# Antibody Fv variants against a DUF6841 domain-containing protein

Target, a DUF6841 domain-containing protein from Alphaproteobacteria: MRDVTAEIQDLFDRYLSAWNARDFHAVADCYAEPSLFILPHATVPIADKDALVALLGTIFDGLDAEGFSHTEIGALTARACGENLAVVDATDVRRLRKDGSVLEIIDGHYIARQVVGIWCFTVATACAPGWKGQRDEQV

Starting Fv, numbered sequentially along each chain (H: heavy, L: light; target residues carry no prefix): VH: QVQLQQSGAELVRPGTSVKISCKASGYTFTISIMGWVKQRPGHGLEWIGDINLITGKINYNEKFKGKATLTADTSSSTAYMQLSSLTSEDSAVYFCATLLDRATYWGQGTTLTVSS VL: DIQMTQSSSSFSVSLGDRTTITCKASEDIDKLLAWFQQKPGNAPRLLISGATNLHTGVPSRFSGSGSGKDYTLSITSLQTEDVATYYCQQKFLGPRTFGGGTKLEIK

This is the structural model for those sequences.
């Protein structure tokens, strides 16, 4: 598969910046309509931007109560899956508390779609700490 | 419409346990956080703890650790709070409250009377 | 835990007046504060989220302001249905503590 990390980097930088600013509308602009969130305890079909903003509001209700400050990225890789799709892996993503401690380390796995020359996420995961796309190749 | 329907009033003896239920409807239960609140007459509102249904994490107010146990059954969209080793100080109205999109929606309350 | 203080436990106001209710946090809570209204025998009702954001269906005579540790709920043109107890709650850090409540009464 072709490495498209450089093409996806602009998308992910906007996404992370909006996330850290708690600009939920700007986060939602990084996603296609519809999109799908596959979370550890739920699969959430997201019909439109308003639905995603609502989900983000609830996610941040939880994070803020844990002292959440911001997220820092570890590594980003992206590989093309045909002309208009990419598999995107964000690993060693660190959520930090306001006191500087690590709240959690997560992995994000995404499907991105190119529409009218612009990349957007269409599938997203938020994975438990230590889940890294795996120590074993047998999956 | 977000609706939270709590179980009915309880009259119990000291030293026993009680389990209060909160059935959710009108929204996706598994993308919410369910909190529990105690209100004694003249004492205002006290946050007991919450269960995050997105992550599965449970947080307790330190005052209620060992007193309250929070659980949920996602197949029935129902949250539960068990109160153990009841004393007269546990007599109160208890609310469930769900957090959605930076907003808070409340159940109707469940009155618990612990009779000495 | 973050302590939330509402300095007045109750006070009397006249219909049509403007009134303010204050809430002070023991730490900076970065506007992560909600206001609730509770009438006797009822569950609380959300009025304001994020210190300033009026919840859907709440009359525009309610407004919120403040930052840091100091927050205010304002009610302009007080009406009879506004007779209630008002609570602030911080959502900055768990547990999500409440203020002690402020009861409004009509003169």
């Amino acid at each position: 598969m072709r490495d498209v990390t450089a093409e996806i980097q602009d998308l992910f930088d906007r996404y992370l910046s909006a996330w850290n600013a708690r600009d939920f509308h700007a986060v939602a602009d990084c996603y296609a309509e519809p999109s799908l969130f596959i979370l550890p305890h739920a699969t959430v079909p997201i019909a439109d931007k308003d639905a995603l903003v609502a989900l983000l509001g609830t996610i941040f209700d939880g994070l803020d109560a844990e002292g959440f400050s911001h997220t820092e990225i570890g590594a980003l890789t992206a590989r093309a899956c045909g002309e208009n799709l990419a598999v995107v892996d964000a690993t060693d993503v660190r959520r930090l508390r306001k006191d500087g401690s690590v709240l959690e380390i997560i992995d994000g796995h995404y499907i991105a779609r190119q529409v009218v020359g612009i990349w957007c996420f269409t599938v997203a995961t938020a994975c438990a700490p230590g889940w890294k796309g795996q120590r074993d190749e047998q999956v | 419409q977000v609706q939270l329907q709590q179980s009915g009033a309880e009259l119990v003896r000291p030293g026993t346990s009680v389990k209060i239920s909160c059935k959710a409807s009108g929204y996706t239960f598994t993308i919410s956080i369910m909190g529990w609140v105690k209100q004694r007459p003249g004492h205002g509102l006290e946050w007991i703890g919450d269960i995050n249904l997105i992550t599965g994490k449970i947080n307790y107010n330190e005052k209620f650790k060992g007193k309250a146990t929070l659980t949920a059954d996602t197949s029935s969209s129902t949250a539960y709070m068990q109160l153990s080793s009841l004393t007269s100080e546990d007599s109160a109205v208890y609310f469930c409250a769900t957090l959605l999109d930076r907003a808070t929606y409340w159940g109707q309350g469940t009155t618990l009377t612990v009779s000495s | 835990d973050i302590q939330m203080t509402q300095s007045s436990s109750s006070f009397s106001v006249s219909l049509g007046d403007r009134t303010t209710i204050t809430c002070k946090a023991s730490e900076d809570i970065d506007k992560l504060l909600a206001w609730f209204q509770q009438k006797p025998g009822n569950a609380p009702r959300l009025l304001i989220s994020g210190a300033t954001n009026l919840h859907t269906g709440v009359p525009s005579r309610f407004s919120g302001s403040g930052s840091g540790k100091d927050y205010t709920l304002s009610i302009t043109s007080l009406q009879t249905e506004d007779v209630a107890t008002y609570y602030c709650q911080q959502k900055f850090l768990g547990p999500r503590t409440f203020g002690g409540g402020t009861k409004l009464e009509i003169k």

Every structure and effect on binding described here comes from computation, not from experiment.

## The CDR3 loops and their surroundings

For predicted binding to the target, variant 1, with H:D101->N and L:L93->G, is beneficial. In CDR-H3, H:N101 lies against A54 and makes a backbone hydrogen bond to T58, just as the aspartate does, but without the negative charge. In CDR-L3, glycine replaces a leucine that only grazes D64 through G67. Such similar contacts do not explain the gain. Both replacements are carried forward as the running best.

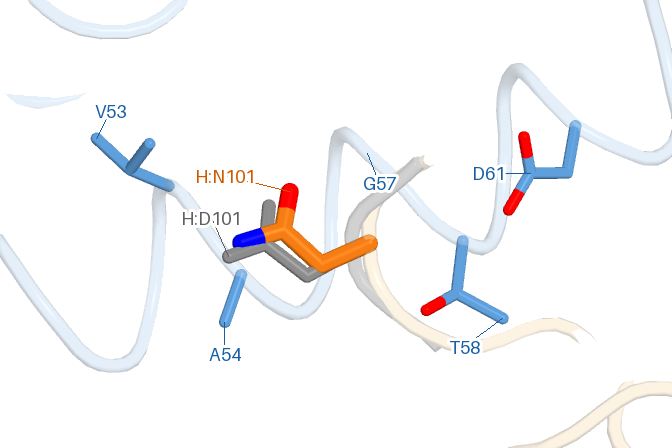
H:D101->N near A54 and T58, with the old side chain in gray, the new one in orange and target residues in blue. In every panel, a dashed line is a polar contact in that particular model; the description keeps to bonds found in a majority of the models.

Variant 2 introduces H:N59->R and H:L99->K, and its predicted hold on the target is far looser. In the running best, H:N59 of CDR-H2 only brushes E66, and H:L99 of CDR-H3 only brushes T58 and D61. Positive charges might seem suited to the nearby carboxylates, but no reliable bound structure emerges to show what they do.

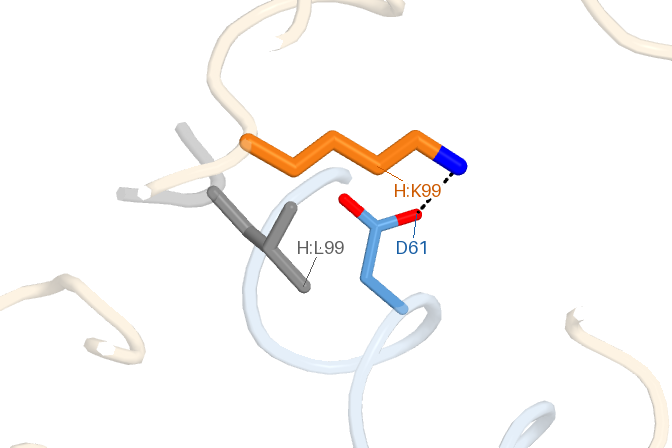
H:L99->K beside target residue D61.

## CDR-H1 and CDR-H2 near H41, V44 and L55

Relative to the running best, H:I31->L with H:G56->S (variant 3) makes the modelled interaction stronger. In CDR-H1, H:I31 rests on V44, whereas leucine, branching farther from the backbone, reaches both V44 and L55. In CDR-H2, serine meets H41 where glycine has no stable contact. Either addition could account for the gain, and both replacements enter the running best.

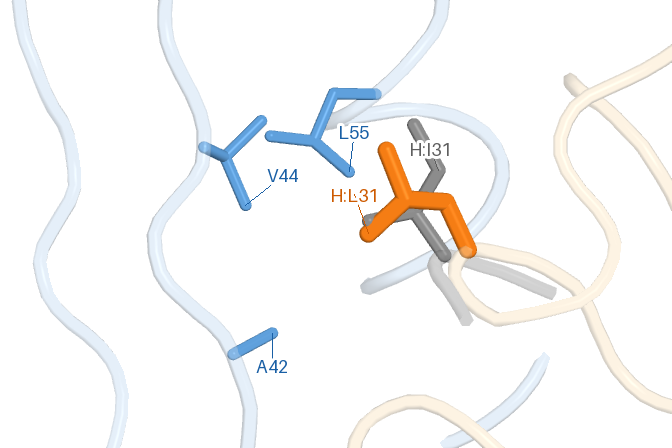
H:I31->L with target residues A42, V44 and L55.

In variant 4, H:I33->T with L:G94->I appears highly detrimental to predicted binding. Beforehand, H:I33 of CDR-H1 sits against T58 and D61, and L:G94 of CDR-L3 forms a backbone-to-backbone hydrogen bond with A65. The variant cannot be placed on the target with confidence. Threonine may offer too little nonpolar surface, or isoleucine may distort a turn that glycine permits.

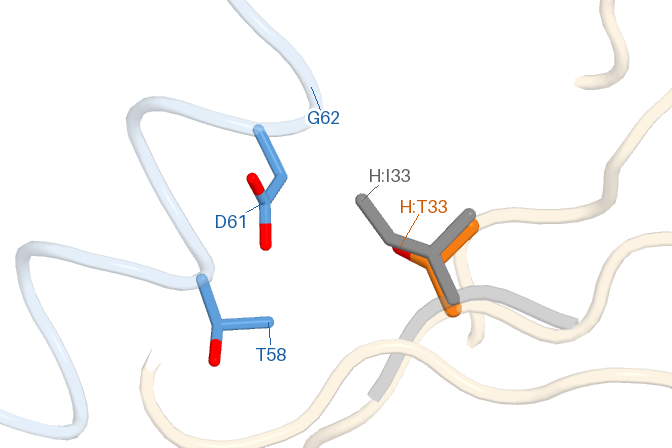
H:I33->T overlaid on the earlier design's pose, with T58, D61 and G62.

Applied to the running best, H:L31->F with H:T55->N (variant 5) disfavors computed binding. Phenylalanine meets the same V44 and L55 as leucine, so the larger ring finds no new partner. In CDR-H2, the backbone hydrogen bond between H:T55 and H41 disappears, and asparagine makes no lasting contact. New packing of H:I54 against I59 and a salt bridge from L:D30 to K98 evidently do not compensate.

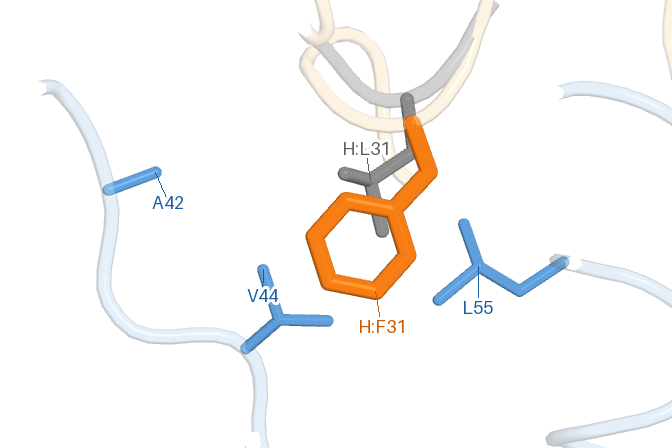
H:L31->F with target residues A42, V44 and L55.

## Along the helix from A54 to E66

For predicted binding, variant 6, combining H:N101->S, L:G94->R and L:R96->K, is harmful. Serine preserves the contacts with A54 and T58, which points toward CDR-L3 as the likelier cause. There, L:R94 gains a salt bridge with E66 but gives up the backbone bond to A65. L:K96 loses the arginine's hydrogen bond to the D61 backbone and merely skims A65. One new ion pair may be worth less than these bonds to the target's main chain.

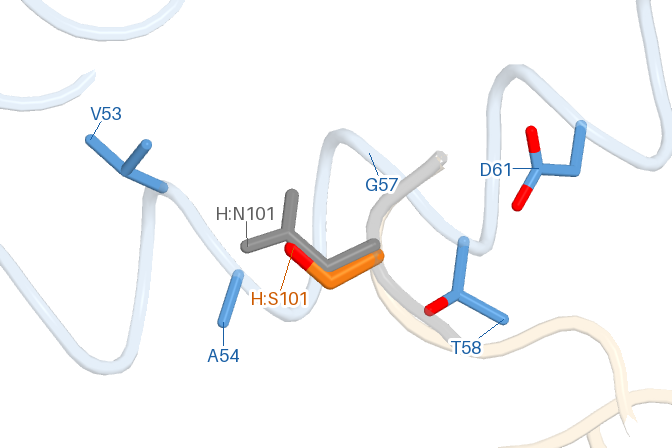
H:N101->S with target residues A54, G57 and T58.

Variant 7 introduces H:I54->Y, H:N101->V and H:R102->K, and its expected hold is much looser. In the running best, H:I54 leans on T58, and H:N101 engages A54 and T58. H:R102 lies across G57 and F60, makes backbone-mediated hydrogen bonds with F60 and D61, and forms salt bridges with D61 and D64. Lysine keeps the charge but lacks the flat guanidinium group that can serve several partners. With no trustworthy pose, however, the loss cannot be assigned to one replacement.

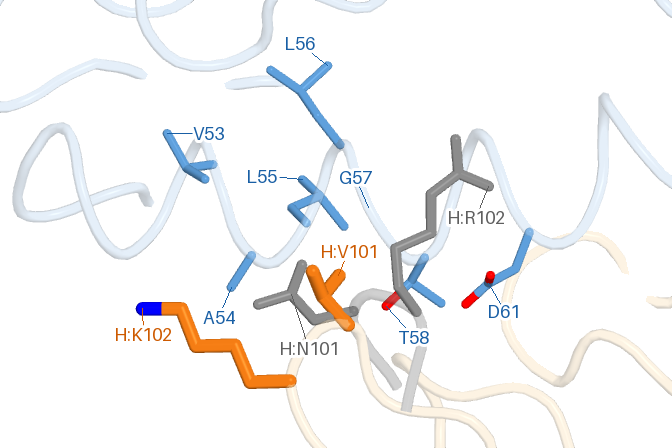
H:R102->K and H:N101->V overlaid on the earlier design's pose, with A54, G57, T58 and D61.

Relative to the running best, H:T55->I, H:L100->Y and L:G94->N (variant 8) make the predicted interaction far weaker. The Fv shifts on the target. H:I55 meets E66 and L103 instead of bonding to H41, H:Y100 presses on T58 where leucine only grazes it, and L:N94 loses the bond to A65. Although H:T30 picks up H41, both H:I33 and H:S56 lose their packing, and H:D50 approaches the like-charged E66. The cost probably reflects this whole rearrangement.

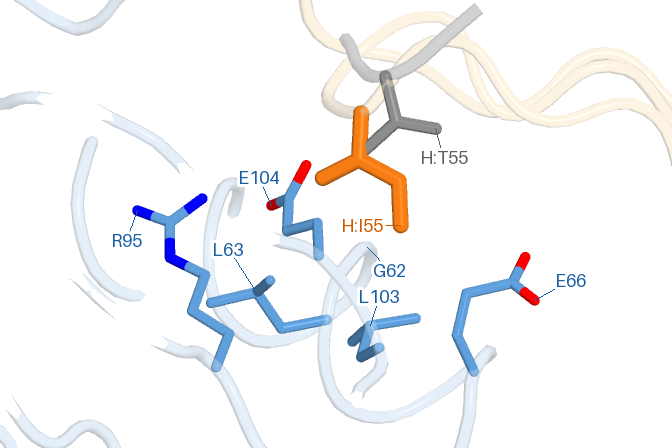
H:T55->I with the old binder overlaid on the new pose, near E66, R95 and L103.

## CDR-H2 and CDR-L1 at H41, K98 and D64

In variant 9, the combination of H:S56->L, H:L100->I and L:D30->W appears beneficial to predicted binding. In CDR-L1, an aspartate with no steady partner gives way to a tryptophan lying against K98, plausibly because an indole ring suits lysine's long aliphatic stem. Leucine retains the contact with H41, while H:I100 stays as marginal to T58 and D61 as its predecessor. L:F92 also gains packing and a backbone hydrogen bond with G67. The bond from H:T55 to H41 is lost, so it seems dispensable here. All three replacements join the running best, their separate contributions unresolved.

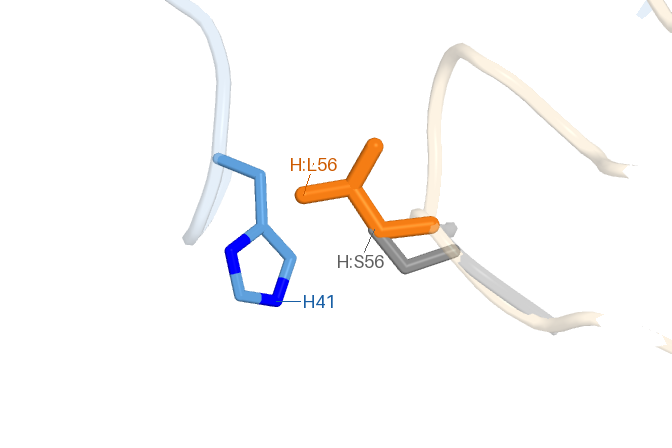
H:S56->L beside target residue H41.

Applied to the running best, H:L56->G with L:L32->Y (variant 10) strongly disfavors modelled binding. Returning to glycine removes the packing against H41. In CDR-L1, tyrosine keeps the leucine's contact with D64 and adds a hydrogen bond to R22. The lost H41 contact may outweigh that bond, although the bulkier ring could carry its own cost.

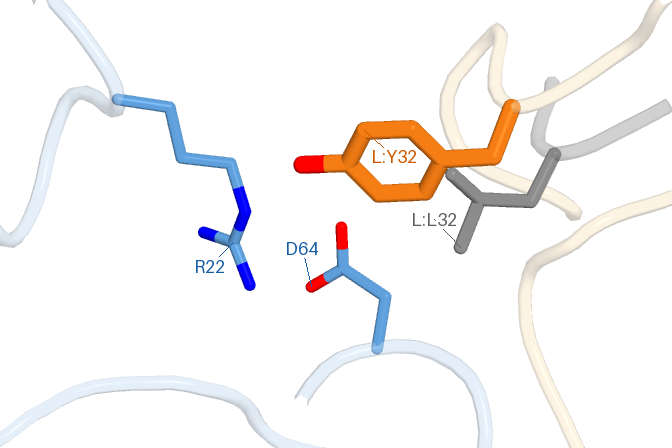
L:L32->Y with target residues R22 and D64.

For predicted binding, variant 11, with H:N101->V and L:L32->H, is very harmful. The replaced asparagine contacts A54 and T58, and the leucine contacts D64, but the variant yields no dependable complex for comparison. The same happens in variant 7, which shares H:V101. A beta-branched residue may therefore disturb CDR-H3, though valine is never tested alone.

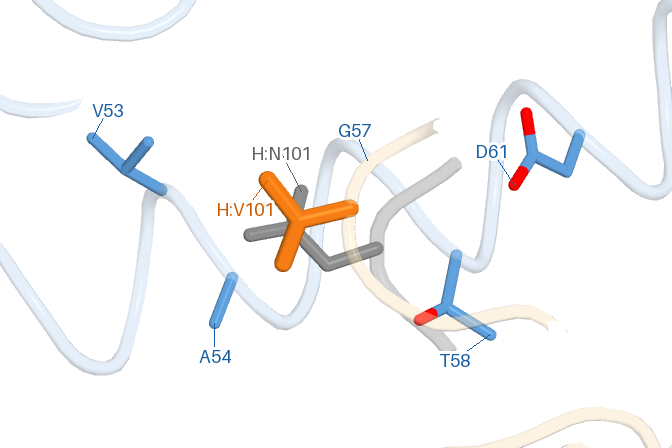
H:N101->V with target residues A54, G57 and T58.

## Around D61 and the loop at G67

Variant 12 introduces H:R102->V and L:K91->R, and its computed hold is looser. Valine only brushes G57, giving up the arginine's network with F60, D61 and D64. In CDR-L3, L:R91 forms a salt bridge with D61, whereas lysine scarcely reaches D64 and A65. L:R96 also pairs with D61, and H:N101 gains a backbone-to-backbone bond with T58. These gains, and the removal of a positive charge near R22, may soften the loss.

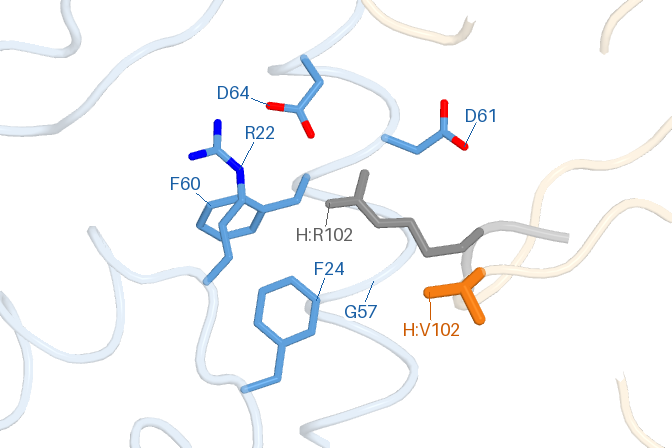
H:R102->V with target residues R22, G57, F60, D61 and D64.

Relative to the running best, H:I33->Y with L:L32->N (variant 13) makes the predicted interaction much weaker. Tyrosine trades the isoleucine's packing against D61 for contact with G62 and a hydrogen bond to its backbone. Asparagine largely loses the leucine's contact with D64. H:R102 also leaves G57, and L:G94 loses its bond to A65, suggesting that the disturbance spreads to neighboring loops.

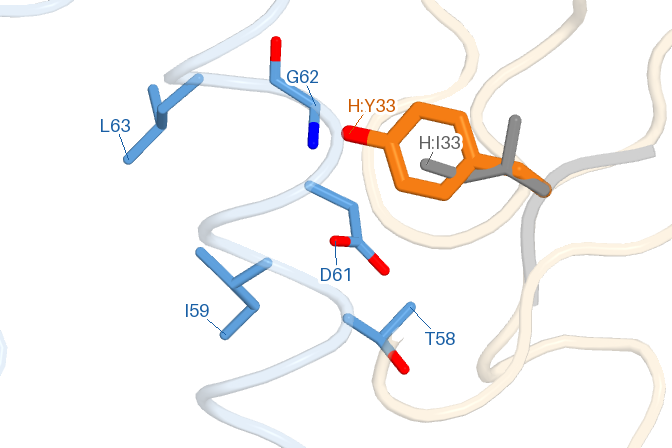
H:I33->Y with target residues T58, D61 and G62.

In variant 14, H:I54->V with L:F92->L appears severely detrimental to computed binding. Valine, one carbon smaller than the isoleucine that rests on T58, only skims L39, H41 and T58. L:L92 still meets K98, but loses the phenylalanine's packing and backbone bond with G67, bonding to A65 instead. H:T55 regains its bond to H41, while H:L31 slips off L55. The smaller side chains probably fill the interface less well.

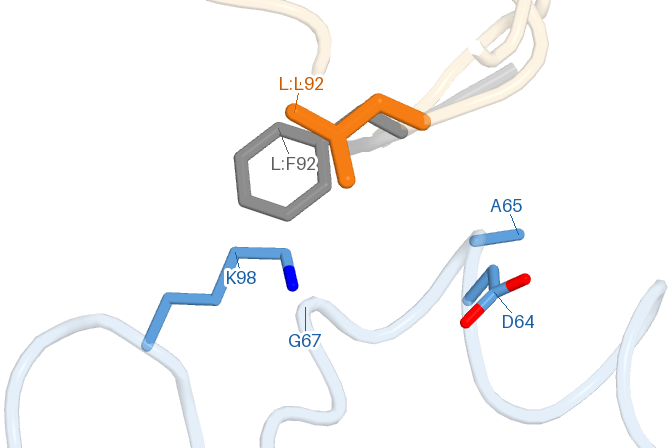
L:F92->L with target residues A65, G67 and K98.

## The interface as a whole

The overall best is variant 9, which is predicted to bind far better than the starting Fv. It carries H:I31->L, H:G56->L (by way of serine), H:L100->I, H:D101->N, L:D30->W and L:L93->G.

Final sequence: VH: QVQLQQSGAELVRPGTSVKISCKASGYTFTLSIMGWVKQRPGHGLEWIGDINLITLKINYNEKFKGKATLTADTSSSTAYMQLSSLTSEDSAVYFCATLINRATYWGQGTTLTVSS VL: DIQMTQSSSSFSVSLGDRTTITCKASEDIWKLLAWFQQKPGNAPRLLISGATNLHTGVPSRFSGSGSGKDYTLSITSLQTEDVATYYCQQKFGGPRTFGGGTKLEIK

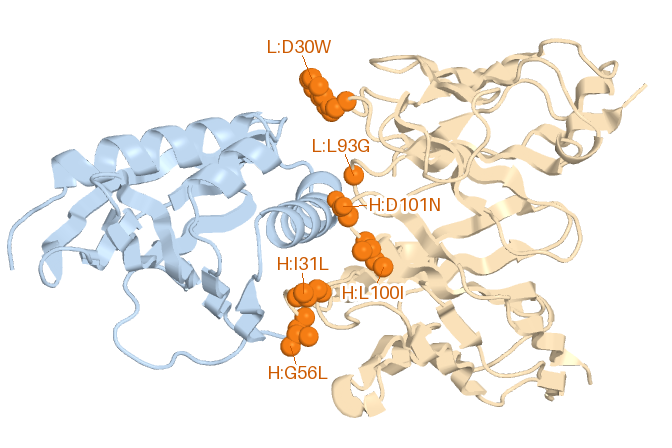
The final complex, with the target in pale blue, the binder in pale orange and side chains that differ from the start as orange spheres.

The predictions favor a binder that follows the target helix with hydrogen bonds and salt bridges and surrounds them with nonpolar packing. Because every variant combines replacements, the preferences at single positions are inferences. At the center, they are arginine at H:102 for D61 and D64, arginine at L:96 for the D61 backbone, glycine at L:94 for the A65 backbone, and a small polar residue such as asparagine at H:101. H:K57, which is never varied, pairs with E66.

Around this center, the favored side chains are leucine at H:31 for V44 and L55, isoleucines at H:33 and H:54 for D61 and T58, and leucines at H:56 and L:32 for H41 and D64. Aromatic rings at L:30 and L:92 lie against K98.

The predictions disfavor variants that replace L:G94, put valine at H:101, remove H:R102 or trim the packing side chains. A new salt bridge or hydrogen bond is not enough by itself, since several variants gain one, lose established contacts and are predicted to bind more weakly.